# Editing a minibinder against a Rieske iron-sulfur subunit

The binder covered an exposed strand edge on the target, a hydrophobic patch beside it and the loops on either side. That target was the ubiquinol-cytochrome c reductase iron-sulfur subunit from Hyphomicrobiales.

Target sequence: MNPDASAQALASIEVDLAPVEVGQAITVMWRGKPIFIRHRTDKEIEEAKEVPMSELRDQDARNPNVDANAPATDANRTAEGKEPWLIMIGICTHLGCIPKGQAPGDNKGEYGGWFCPCHGSQYDTAGRIRKGPAPENLWIPPYEFTSDTKIKIG

Starting binder, 69 residues: QKEVDAKVKSVQDALDFLNEVDDDSIVNVFFVDPKGNPIELNMTKANAFAFLKTNYPDEYEEFLERLAQ

Structure prediction before any mutation:
Amino acid sequence: MNPDASAQALASIEVDLAPVEVGQAITVMWRGKPIFIRHRTDKEIEEAKEVPMSELRDQDARNPNVDANAPATDANRTAEGKEPWLIMIGICTHLGCIPKGQAPGDNKGEYGGWFCPCHGSQYDTAGRIRKGPAPENLWIPPYEFTSDTKIKIG
Amino acid sequence: QKEVDAKVKSVQDALDFLNEVDDDSIVNVFFVDPKGNPIELNMTKANAFAFLKTNYPDEYEEFLERLAQ
Repeated sequence: MNPDASAQALASIEVDLAPVEVGQAITVMWRGKPIFIRHRTDKEIEEAKEVPMSELRDQDARNPNVDANAPATDANRTAEGKEPWLIMIGICTHLGCIPKGQAPGDNKGEYGGWFCPCHGSQYDTAGRIRKGPAPENLWIPPYEFTSDTKIKIG
Repeated sequence: QKEVDAKVKSVQDALDFLNEVDDDSIVNVFFVDPKGNPIELNMTKANAFAFLKTNYPDEYEEFLERLAQ
């Protein structure tokens, strides 16, 4: 048996997001990492689009699915035509704690997105670092939409 | 609104949990899918059933067959 083939078969996850309504979220594990998937509200999308680049500590999209130097606009952190769907690695870029924000009652911090309880890093509605010690935006995993509502991560 | 949570081992256990909660519940349910992937849902009971039906149709059909017995 070829262990590389087995590892490759387990390296991706396919999920149909059709049942995830606006304002709902799921977390799936990929390669031992929690992947946050949120169906964002119109307010969350508009808040992300309204942030000037000059207010962002980390101006890189941190998205392997776009150009390496892409700026951290909301458009460069989502898929074209799929702007409500934010898909990101839910590991704080400071020291690797898991941010809160996926559950309805979670503390979302001052910027409405995710709040890391370990040292108080706060991420906005596009998962971009806005306050606290974390140096980078939450990273986007390699993923693609394979149909209108299905994604493949990895 | 009523918020309930569960951490279970399988899709069948998640379906059984959902079957027992109130219809207007908001759920946080953690389970492991048939490929061994941990998954956590944060949604209404209705959307959680729809997620399991859509993504794990064989397990959903087994669940319905168990209810019919």

All structures and effects here were computed, and none was confirmed by experiment.

The binder's third strand paired with the target's edge through backbone hydrogen bonds to Ala25, Thr27 and Met29. Its second helix lay across the target's Val15, Asp16, Pro19 and Val20. Each variant was built on the best design so far, the incumbent, and compared with it. Edits always refer to binder positions.

## The second helix and the end of the third strand

F51W gave a large predicted loss. The binder's Phe51, on the second helix, had rested against the target's Val15, Pro19, Val20 and Ile26, whereas the tryptophan variant could not be docked with confidence. Both side chains are hydrophobic, so the likely problem was fitting the larger indole into that space.

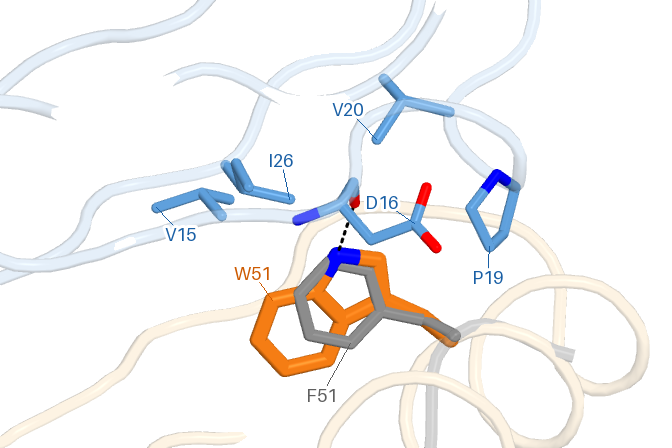
F51W beside target Val15, Asp16, Pro19, Val20 and Ile26, with the old side chain gray, the new one orange and target residues blue. These views use one predicted model apiece and draw its polar contacts as dashes; the text goes by what most predictions agree on, which may be fewer bonds.

For N47E, one turn earlier on the helix, the predicted effect was strongly negative. The binder's Asn47 had touched the target's Glu21 and hydrogen-bonded to its Gln24, and with glutamate the complex became uncertain. The edit removed a hydrogen-bond donor and probably put negative charge too near Glu21.

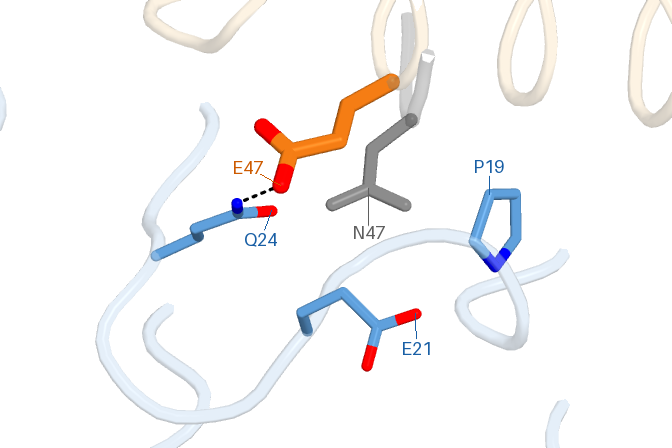
N47E with target Pro19, Glu21 and Gln24.

T44K, at the end of the third strand, brought a predicted gain and became the incumbent. Threonine had only grazed the target's Gln24, but the long, positive lysine formed a salt bridge with the target's Glu21. The binder's Asn47 also picked up a hydrogen bond to the backbone of target Pro19, which may have contributed.

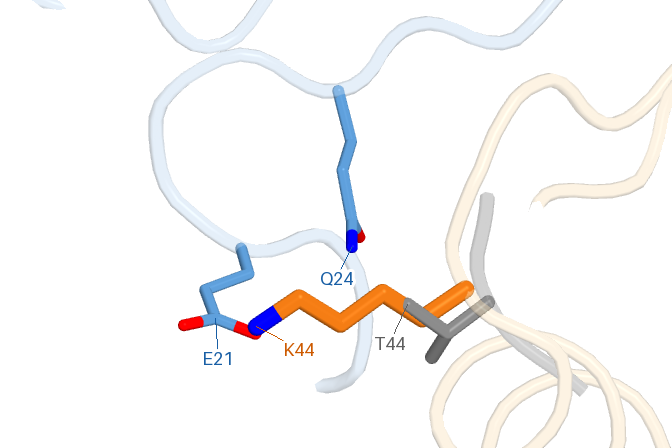
T44K with target Glu21 and Gln24.

N47E, repeated with Lys44 in place, again produced a large predicted loss. Asn47 had by then been hydrogen-bonding to the target's Glu21, Gln24 and Pro19 backbone, and its replacement left no reliable binding arrangement. The nearby lysine evidently could not make an acid acceptable here.

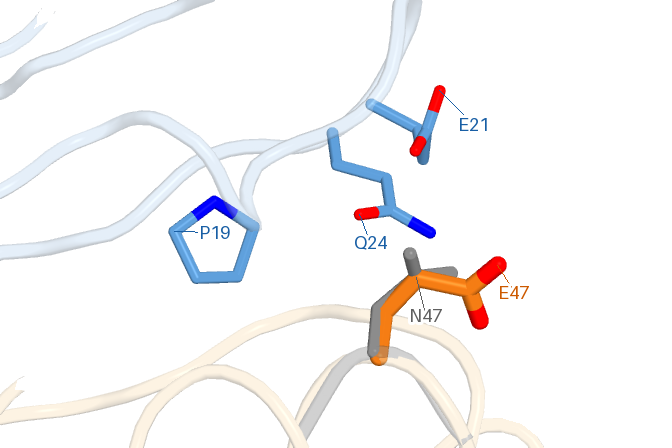
N47E in the Lys44 background, with target Pro19, Glu21 and Gln24.

## The binder's sheet and the loops flanking it

The predicted effect of N28L, on the second strand, was sharply negative. The binder's Asn28 had only brushed the target's Ala103. Leucine made no lasting contact, and the binder's Asn42 lost its packing against target Gln102. Such small changes hardly explain the size of the loss, though leucine may have disturbed the neighboring strand.

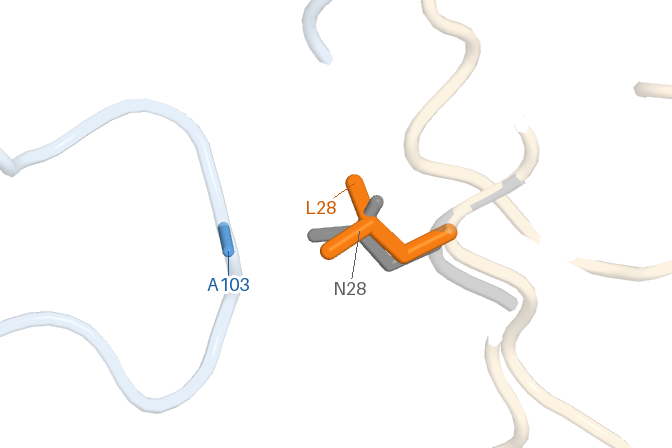
N28L with target Ala103.

E3S+M43I came out as a predicted loss. On the first strand, serine gave up Glu3's faint contact with the target's Pro104 and Gly105. On the third, Met43 had packed against target Val20 and Gln24, but isoleucine kept only Gln24, and the binder's Phe51 also lost Val20. Branching close to the backbone may suit position 43 poorly, although the two edits were not separated.

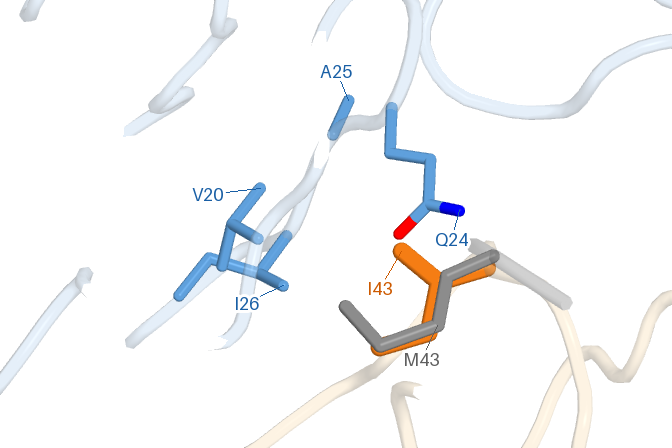
M43I with target Val20, Gln24, Ala25 and Ile26.

With K44Y came a large predicted loss. The salt bridge to the target's Glu21 disappeared, tyrosine merely skimmed its Gln24, and the binder's Asn47 lost its bond to the Pro19 backbone. This undid the contacts that had arrived with lysine, supporting the value of a positive charge here.

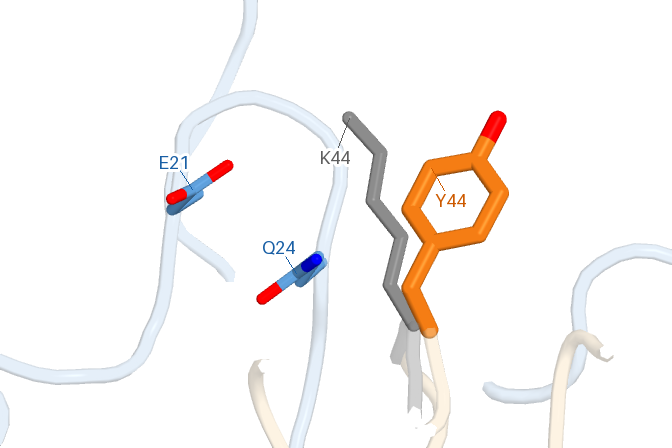
K44Y with target Glu21 and Gln24.

E3I+E65R yielded a predicted gain, and both edits were carried forward. Where Glu3 had scarcely reached the target's Pro104 and Gly105, isoleucine packed against Pro104, a natural partner for an aliphatic side chain. Position 65, on the third helix, had no persistent target contact before or after. Ile3 offered the visible explanation, but an effect of Arg65 on charge or helix stability could not be excluded.

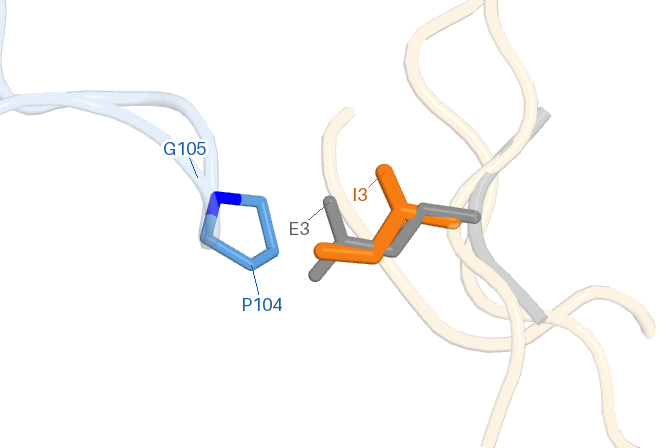
E3I with target Pro104 and Gly105.

## The helix face and the rim of the interface

V32A+A50W+N55D resulted in a large predicted loss. On the second helix, Ala50 had sat against the target's Pro19, and Asn55 had packed on target Asp16 and hydrogen-bonded to its backbone. The binder's Val32, on the second strand, had made no regular target contact. The variant had no dependable placement. Tryptophan could have crowded Pro19, aspartate could have repelled Asp16, or alanine could have loosened the binder's fold.

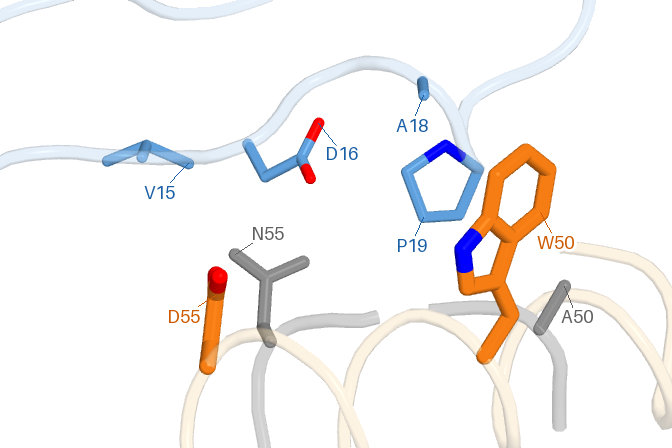
N55D and A50W with target Val15, Asp16, Ala18 and Pro19.

K2P+K35D left the prediction essentially unchanged, and the incumbent stayed. Neither position, one at the start of the first strand and the other in a loop, engaged the target before or after. That probably explains why even a proline and a charge reversal were tolerated.

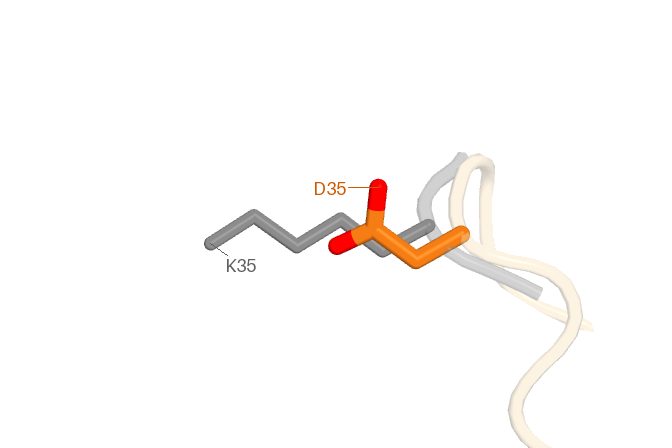
K35D, with no target residue near enough to be drawn.

N47A had a negative predicted effect. Alanine gave up the side-chain hydrogen bonds to the target's Pro19 backbone, Glu21 and Gln24, and touched those residues only lightly. A new backbone hydrogen bond between the binder's Lys44 and Gln24 did not compensate. The loss was milder than with glutamate, suggesting that removing the amide was costly and substituting an acid costlier still.

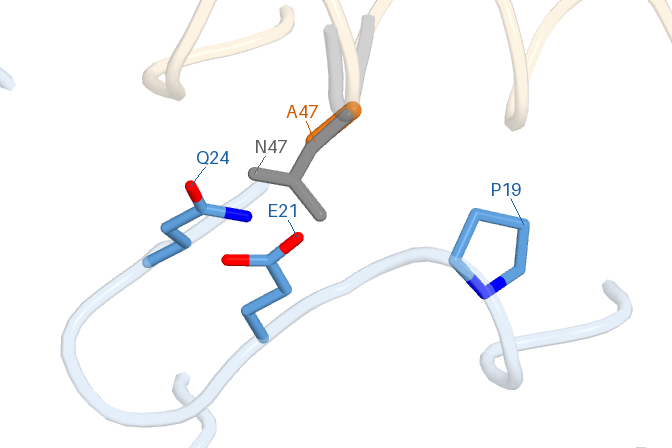
N47A with target Pro19, Glu21 and Gln24.

I3R+K44T+A46K also registered a predicted loss. Arg3 still packed on the target's Pro104, but the binder's own Ile26 no longer did. Thr44 traded the salt bridge with target Glu21 for a glancing contact with Gln24, and the binder's Asn47 again lost its bond to Pro19. Position 46, on the second helix, stayed clear of the target. Given the earlier single edits at position 44, losing that lysine was the likeliest cause, though perhaps not the only one.

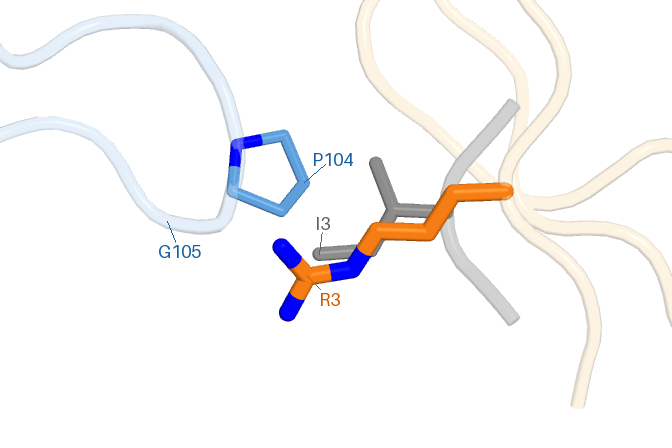
I3R with target Pro104 and Gly105.

## The paired strand and the hydrophobic patch

For N28D+E40T+M43L the predicted effect was positive, and all three edits entered the incumbent. Leu43 kept methionine's contacts with the target's Val20 and Gln24 and added its Ile26, while the binder's Lys44 gained a backbone hydrogen bond to Gln24. Thr40 preserved the backbone pairing with target Thr27, and Asp28 touched target Ala103 more lightly than asparagine had. Leucine may have filled the patch better, and threonine generally favors strands, but no edit could be credited alone.

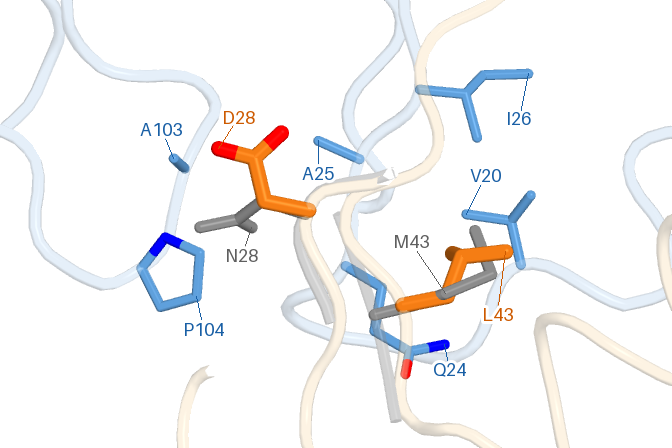
M43L and N28D with target Val20, Gln24, Ala25, Ile26, Ala103 and Pro104.

F51R led to a large predicted loss. Phe51 had been packing against the target's Val15, Pro19 and Ile26, and the arginine variant found no trustworthy fit. Burying a charge among nonpolar side chains is usually expensive. Together with tryptophan, this suggested a site selective for both size and hydrophobicity.

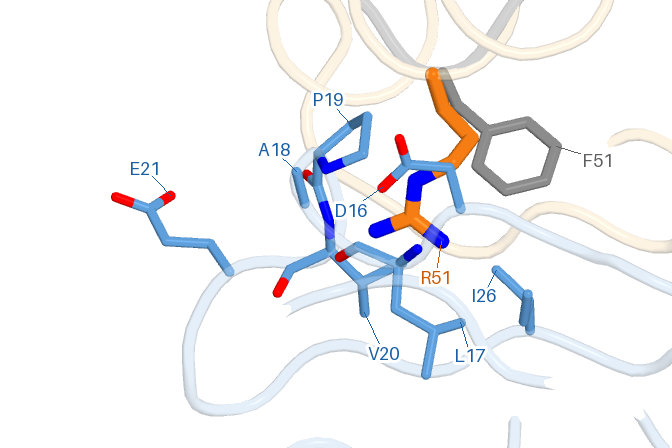
F51R laid onto the earlier design's pose, with target Asp16, Leu17, Ala18, Pro19, Val20, Glu21 and Ile26.

The predicted effect of D28E+N42R was heavily negative. Glu28 lost aspartate's slight contact with the target's Ala103. Arg42, on the paired strand, kept the backbone bond to target Ala25 and the packing on Gln102 and Ala103, but no longer packed on Ala25. The binder's Ile3 also came away from target Pro104. Either of the longer side chains may have crowded the gap beside this loop.

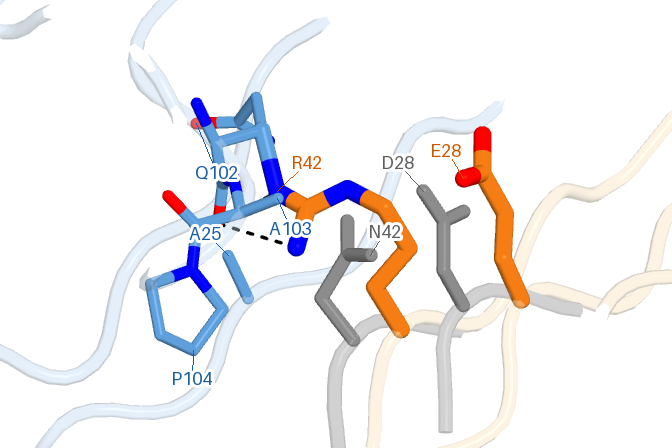
N42R and D28E with target Ala25, Gln102, Ala103 and Pro104.

N37H+T40M, both on the third strand, produced a predicted loss. His37 packed on the target's Ile13, which asparagine had only just reached, and Met40 retained the backbone pairing with target Thr27. The binder's Asn42, however, lost its packing on target Ala25. That slip or methionine's weaker strand preference might have mattered, but the contacts gave no clear explanation.

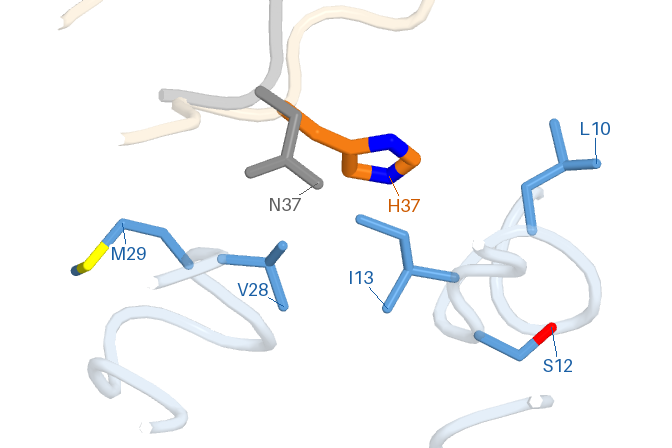
N37H with target Leu10, Ser12, Ile13, Val28 and Met29.

## The whole interface

The best design overall carried E3I+N28D+E40T+M43L+T44K+E65R. It showed a large predicted gain over the starting binder, and its interface was modelled with confidence.

Final binder: QKIVDAKVKSVQDALDFLNEVDDDSIVDVFFVDPKGNPITLNLKKANAFAFLKTNYPDEYEEFLRRLAQ

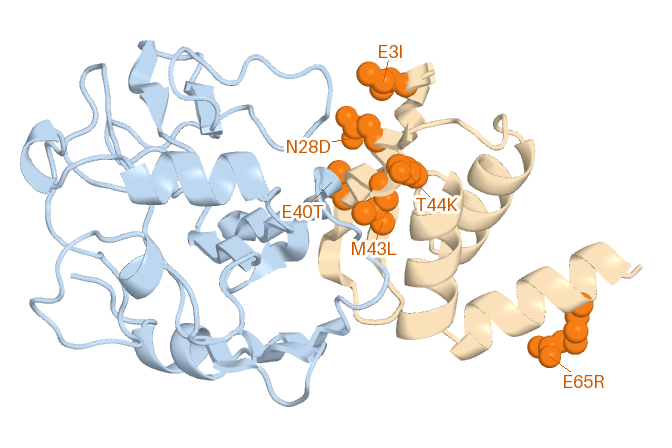
The final complex, with the target pale blue, the binder pale orange and side chains that differ from the start as orange spheres.

The predictions favored a binder that paired with the target's strand edge, using the backbone at positions 40 and 42 to bond with Thr27 and Ala25. The binder's Pro38, Ile39 and Leu41 packed along that edge throughout the final model, although they were never varied.

The target's hydrophobic patch was best served by phenylalanine at binder position 51, with leucine at 43 and a small alanine at 50 alongside. Near the target's Glu21, the predictions favored lysine at 44 for the salt bridge and asparagine at 47 for hydrogen bonding. Beside its Ala103 and Pro104, they leaned toward isoleucine at 3 and short polar side chains at 28 and 42. Several of these preferences, like keeping Asn55 against target Asp16, rested only on combined edits.

The clearest things to avoid were tryptophan or arginine at 51, glutamate at 47, leucine at 28 and giving up the positive charge at 44.